The target is desulfoferrodoxin from Candidatus Onthousia, possibly a single domain of it: MKIYVCKKCGNVILKLEDKSEALVCCGEKMTLVEANTTEAATEKHLPVYEIKDGMINIKVGEVEHPMTDEHYISFIILASDDNYMIKKLTAGDKPEASFPYDKSYNKIYAYCNLHSLWLTEIK

The starting binder is a nanobody: QVQLVESGGGLVQPGGRLRLSCAASGFTFGILESQWYRQSPGTERELVAAILTKSGKADYGDSVKGRFTISRDNAKTTVYLEMNSLKPEDTATYYCSARVFAFAYWGRGTQVTVSS

Computed backbone of the complex, before any changes:
Amino acid sequence: MKIYVCKKCGNVILKLEDKSEALVCCGEKMTLVEANTTEAATEKHLPVYEIKDGMINIKVGEVEHPMTDEHYISFIILASDDNYMIKKLTAGDKPEASFPYDKSYNKIYAYCNLHSLWLTEIK
Amino acid sequence: QVQLVESGGGLVQPGGRLRLSCAASGFTFGILESQWYRQSPGTERELVAAILTKSGKADYGDSVKGRFTISRDNAKTTVYLEMNSLKPEDTATYYCSARVFAFAYWGRGTQVTVSS
Repeated sequence: MKIYVCKKCGNVILKLEDKSEALVCCGEKMTLVEANTTEAATEKHLPVYEIKDGMINIKVGEVEHPMTDEHYISFIILASDDNYMIKKLTAGDKPEASFPYDKSYNKIYAYCNLHSLWLTEIK
Repeated sequence: QVQLVESGGGLVQPGGRLRLSCAASGFTFGILESQWYRQSPGTERELVAAILTKSGKADYGDSVKGRFTISRDNAKTTVYLEMNSLKPEDTATYYCSARVFAFAYWGRGTQVTVSS
């Protein structure tokens, strides 16, 4: 899964077909972001989850992340090799998502507008 | 282009005070969050303090909470770190950082040494 961000305007894209590196925003090449590389509070950013009754309940993180206009979780993704489920969030939402769950799903991503991409692997 | 310049470091006795400044220039997009980090030789960089530009909400590392205060000037172009009750373990190079969206820009650092 490849997520790119514009350093100038903050646009975020998910690249579904990986054909070329010619992704340009604001006059420059977009930057591929690596999960879990930003120096920030891990307890507020790493997704935590509970699997119960055929659902996965995700929250970001063990300590609740802010959800203000200035500082928020923008989206949560539950991923498998073949499928994504995406919850888009905005300021004022709870930093949470619930999805139908099966064992093929093994990764949870969360994106913070200030502190970038975070990944928890499901065991 | 984009520049962050720290100043105000120096040598101080234990229990002393210092005020660090971080002047920002050349940013064409608004700074969303400003931060102070510190690093001693042989250690990883640690977050000292952060301040959100719009709200002014501040956050602090556990080791400095209650002793250090982060603030911004009225024009929001300079960020300060007021350091009180300084200890030898506060000795480090202090770096300011400005976040524009999910990306950080860094200054060159200023040395703080706390020694009797």

Residues are numbered sequentially along each chain, not by an antibody scheme. The site on the target combines strand residues, including Val5, Tyr111, His115 and Ser116, with loop residues such as Lys7 to Cys9, Thr31, Thr38 to Ala40, Glu70, Asn113 and Leu114. At the start, the binder's CDR1 reaches Lys8, Leu114 and His115, its CDR2 gathers around Glu70, and its CDR3 lies across the regions around Lys7 and Asn113. All structures and binding effects here are calculated and would need confirming in the lab.

What does S55Q + D59T do in CDR2?

Result: The mutant comes out behind the starting design in the prediction. Binder Ser55 hydrogen-bonds to target Glu70 through both backbone and side chain, while Asp59 has no lasting contact. The mutant cannot be placed reliably on the target. Glutamine may be too long to reproduce serine's close-range bond, but the two substitutions cannot be separated.

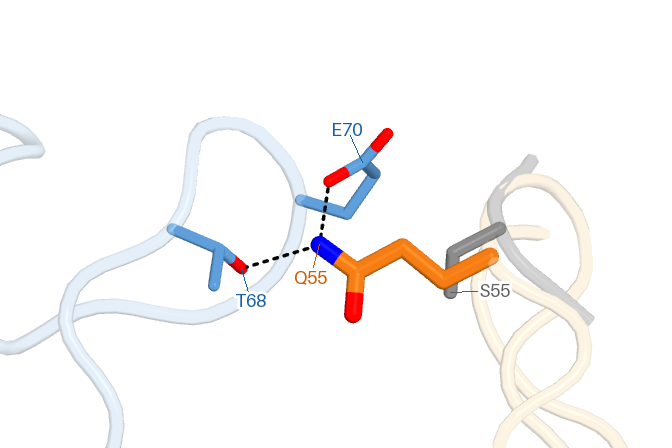
S55Q near target Thr68 and Glu70, with the old side chain in gray, the new one in orange and target residues in blue. Throughout, dashed lines are the polar contacts of just the one model drawn; the description keeps to bonds found in a majority of the models.

How does V100Y fare in CDR3?

Result: It is about level by the score, so the starting design remains the current lead. Binder Val100 only grazes target Lys7, whereas tyrosine rests against it, and binder Ala102 picks up target Tyr111. The extra contact brings no predicted benefit.

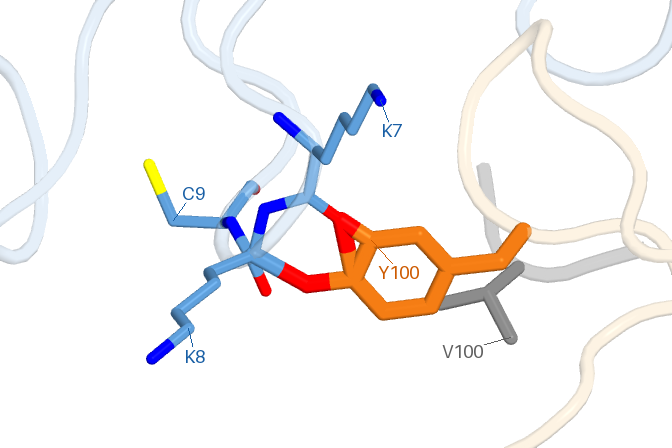
V100Y with target Lys7, Lys8 and Cys9.

What about A102G, also in CDR3?

Result: This mutant comes out ahead in the prediction and becomes the current lead. Binder Ala102 made a backbone hydrogen bond with target Asn113 and leaned on Ser116; glycine just brushes Val5, Thr31, Tyr111 and Ser116. Binder Val100 and Phe101 gain contact with target Lys7, and Trp106 with Glu39, while binder Glu33 lets go of Leu114, and Phe103 of Val5 and Thr31. These trades do not clearly explain the gain, though losing the methyl group may let the loop settle into a tight space.

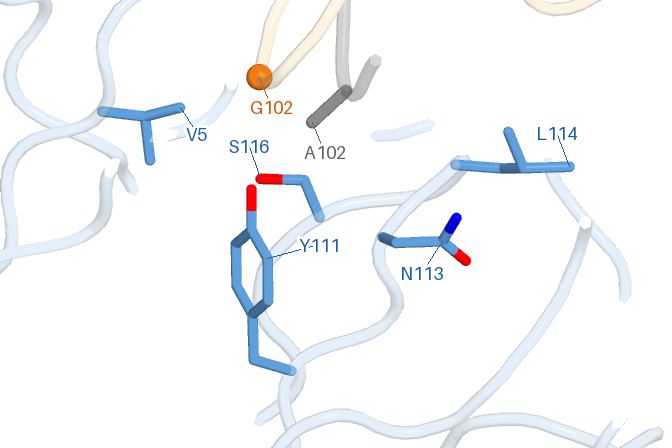
A102G among target Val5, Tyr111, Asn113, Leu114 and Ser116.

What happens next door with F103V?

Result: It is far inferior to the current lead by the score. Binder Phe103 lies against target Lys7, and with valine there is no dependable model of the complex. A short, branched side chain probably cannot cover lysine's hydrocarbon stem as a flat ring does.

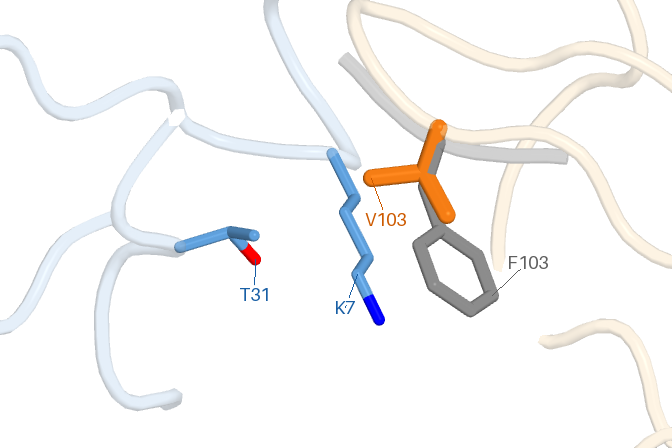
F103V beside target Lys7 and Thr31.

How does F101N compare, in the same loop?

Result: The prediction puts it far behind. Binder Phe101 spreads over target Lys7, Lys8, Cys9 and Gly10, and the asparagine mutant finds no convincing placement. A small polar amide is likely a poor substitute for a broad nonpolar face on this turn.

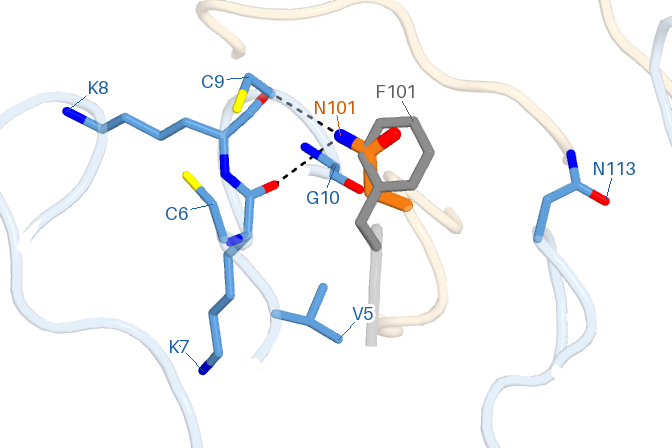
F101N with target Val5 through Gly10 and Asn113.

What is the effect of L52K in CDR2?

Result: This mutant is much inferior by the score. Binder Leu52 nestles against target Glu70, and with lysine the binding position becomes uncertain. A positive charge near glutamate looks attractive, but the spot seems to suit compact nonpolar packing more than a long, charged chain.

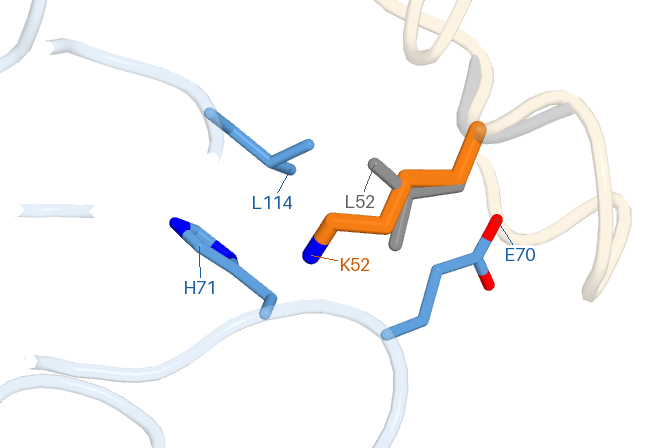
L52K, overlaid on the earlier design's pose, near target Glu70, His71 and Leu114.

Where does F101M + Y105A in CDR3 land?

Result: It lands far behind in the prediction. The pair removes binder Phe101's cover of target Lys7 to Gly10 and Tyr105's light touch on Lys7, and no reliable complex emerges. Together with F101N, this suggests that position 101 needs its ring, although Y105A may share the blame.

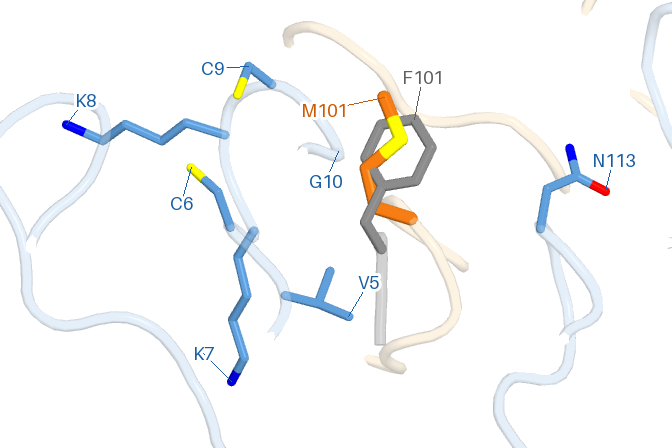
F101M with target Val5 through Gly10 and Asn113.

What does G102F do in CDR3?

Result: By the score, it is far inferior to the current lead. Binder Gly102 sits just within reach of target Val5, Thr31, Tyr111 and Ser116, and the phenylalanine mutant cannot be docked with confidence. The order of glycine, then alanine, then phenylalanine points to very little room here.

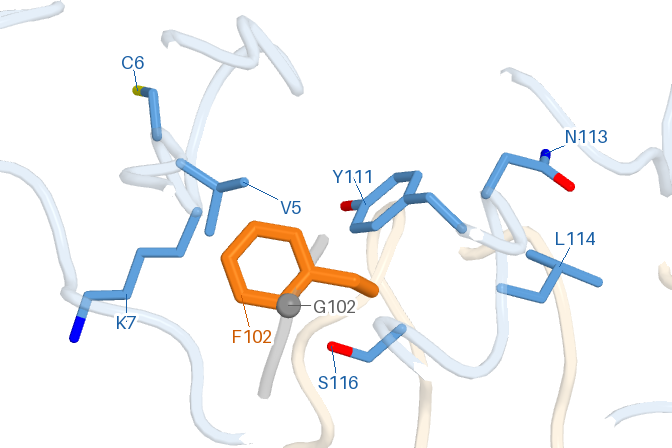
G102F among target Val5 to Lys7, Tyr111, Asn113, Leu114 and Ser116.

How does F103I perform?

Result: It comes out far behind in the prediction. As with valine, replacing the binder ring that meets target Lys7 leaves no trustworthy placement. Isoleucine is larger than valine and strongly hydrophobic, so shape apparently matters as well as greasiness.

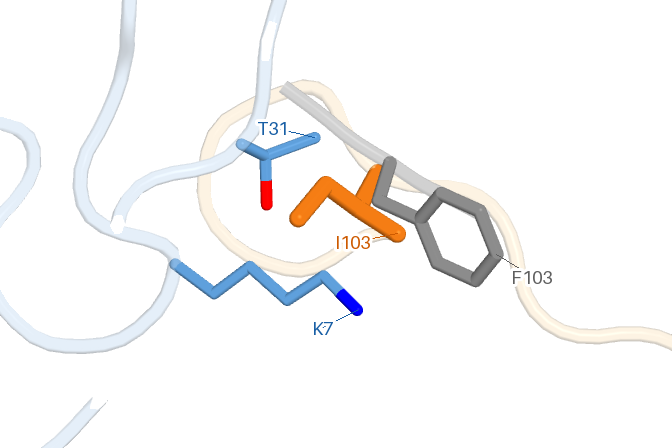
F103I, overlaid on the earlier design's pose, beside target Lys7 and Thr31.

What about F29Q + E33T in CDR1?

Result: The pair is greatly inferior by the score. Binder Phe29 rests on target Lys8, and binder Glu33 hydrogen-bonds to target His115; the mutant's position on the target is unresolved. Glutamine makes the first spot polar, and threonine may be too short to reach the histidine. Either or both could be responsible.

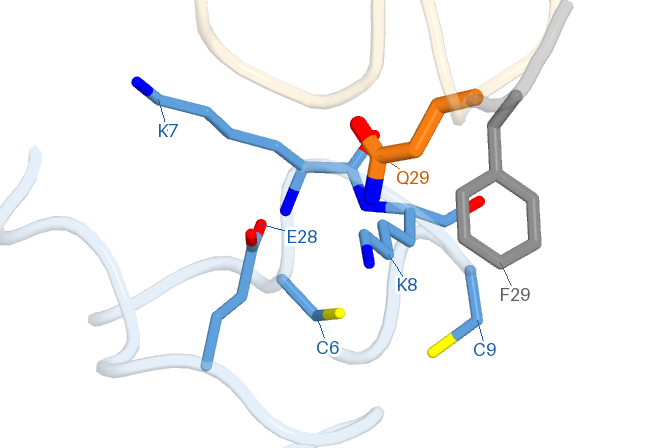
F29Q, overlaid on the earlier design's pose, with target Cys6 to Cys9 and Glu28.

What comes of R99G in CDR3?

Result: The prediction is essentially unchanged, and the substitution is not kept. Binder Arg99 hydrogen-bonds to the backbone of target Leu114 and lies against Leu114 and His115. Glycine keeps none of this, though binder Phe29 gains target Lys7. The arginine seems to contribute less than its contacts suggest, perhaps because burying its charge has a cost.

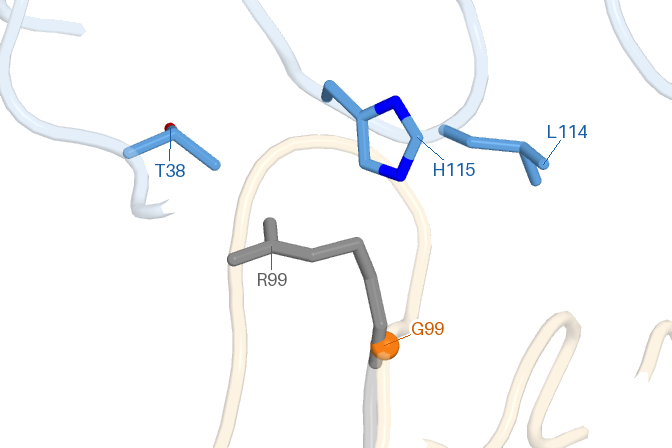
R99G near target Thr38, Leu114 and His115.

How does L32Q + R99F, spanning CDR1 and CDR3, turn out?

Result: It is superior by the score, and both substitutions join A102G in the current lead. Binder Gln32 stays against target Leu114, as leucine did. Phe99 gives up arginine's contacts with Leu114 and lies against target Thr38 and His115, where a ring could offer a useful flat surface. Binder Glu33 regains Leu114 and Phe103 regains Val5 and Thr31, while Val100 and Phe101 release Lys7. Neither substitution can be credited alone.

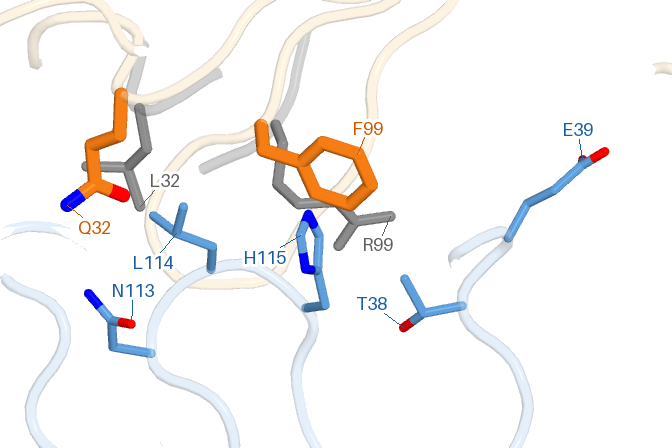
R99F and L32Q with target Thr38, Glu39 and Asn113 to His115.

What does F103Y do in CDR3?

Result: The mutant falls behind the current lead in the prediction. Binder Phe103 now touches target Val5, Lys7, Thr31 and Val33, and tyrosine retains only Lys7. The setback is milder than those of valine and isoleucine in the previous lead. That fits a preference for a ring, with the hydroxyl perhaps unwelcome in this largely nonpolar patch.

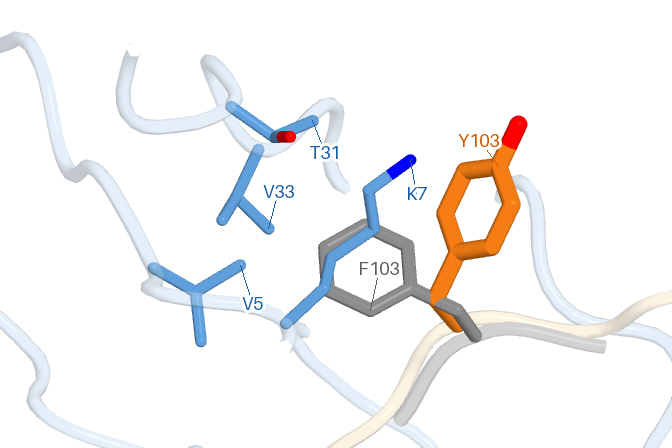
F103Y with target Val5, Lys7, Thr31 and Val33.

What happens with S55G in CDR2?

Result: It is inferior by the score. Binder Ser55's hydrogen bonds to target Glu70 disappear, along with the backbone bonds from Thr53 and Lys54 and the contact from Leu52. Serine probably holds the loop in shape around the glutamate, which would also fit the setback with S55Q + D59T.

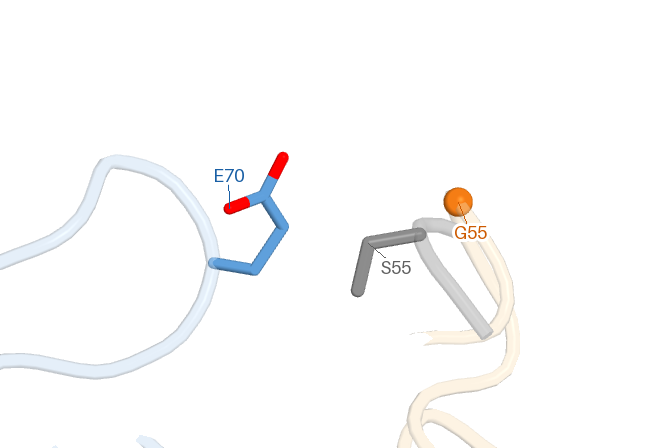
S55G beside target Glu70.

How does F99I compare in CDR3?

Result: It roughly ties in the prediction, so phenylalanine stays. Binder Ile99 touches target Leu114 in place of Thr38 and His115, and binder Phe103 loses target Val33. With R99G also neutral, position 99 looks tolerant, and the earlier gain from L32Q + R99F need not depend on the ring.

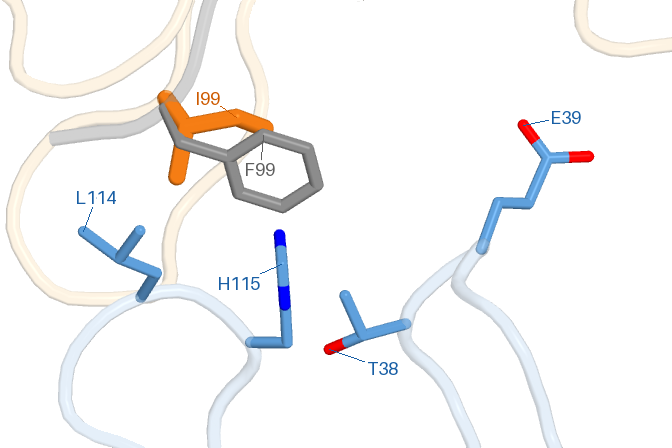
F99I near target Thr38, Glu39, Leu114 and His115.

What is the effect of F29P in CDR1?

Result: This mutant comes out ahead in the prediction and becomes the current lead. Binder Pro29 rests on target Lys8 just as phenylalanine did, so the contacts do not explain the gain. Proline may stiffen CDR1 while keeping a nonpolar surface against the lysine, something the glutamine in F29Q + E33T would not offer.

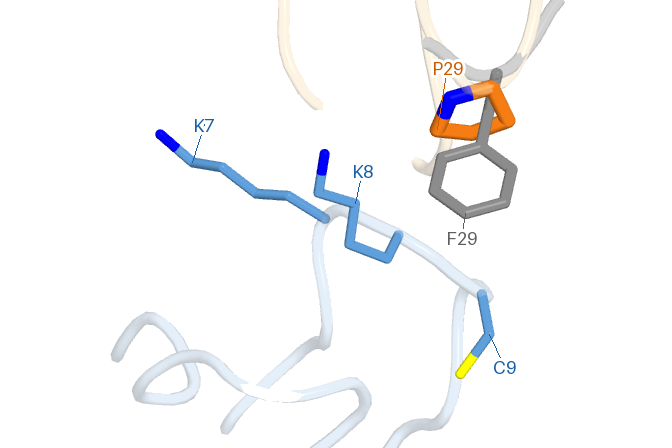
F29P with target Lys7, Lys8 and Cys9.

The best design overall carries F29P + L32Q + R99F + A102G: QVQLVESGGGLVQPGGRLRLSCAASGFTPGIQESQWYRQSPGTERELVAAILTKSGKADYGDSVKGRFTISRDNAKTTVYLEMNSLKPEDTATYYCSAFVFGFAYWGRGTQVTVSS

It is far superior to the start by the score, and its predicted interface is moderately confident. In this model, binder Gly102 makes backbone hydrogen bonds with target Asn113 and Leu114. From the binder's framework, Tyr37 hydrogen-bonds to the backbone of target Glu39, and Arg45 forms a salt bridge with the same residue.

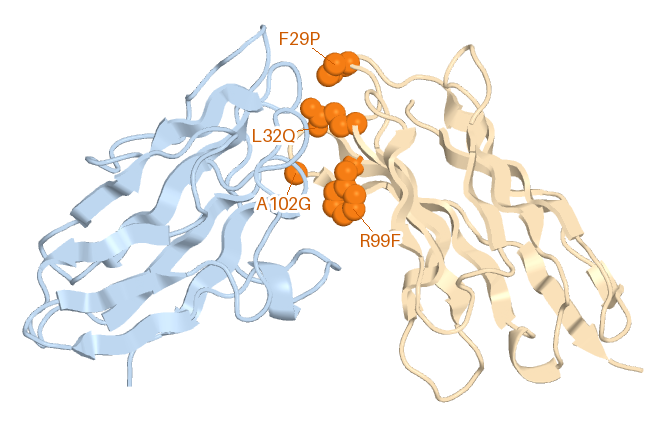
The final complex, with the target in pale blue, the binder in pale orange and side chains that differ from the start as orange spheres.

For this target, the predictions favor a CDR3 with two phenylalanines flanking a glycine. Binder Phe101 covers target Lys8 to Gly10, Gly102 lets the backbone approach Asn113 and Leu114, and Phe103 meets Val5, Lys7, Thr31 and Val33. In CDR2, they favor nonpolar Leu52 and small, hydrogen-bonding Ser55 around target Glu70. In CDR1, they favor Pro29 against target Lys8; Gln32 on Leu114 and Glu33 bonded to His115 belong to the best design but were never tested alone. Binder positions 99 and 100 appear more forgiving. The changes to avoid are bulk at 102, loss of the ring at 101 or 103, a hydroxyl on the ring at 103, lysine at 52 and removal of the serine at 55.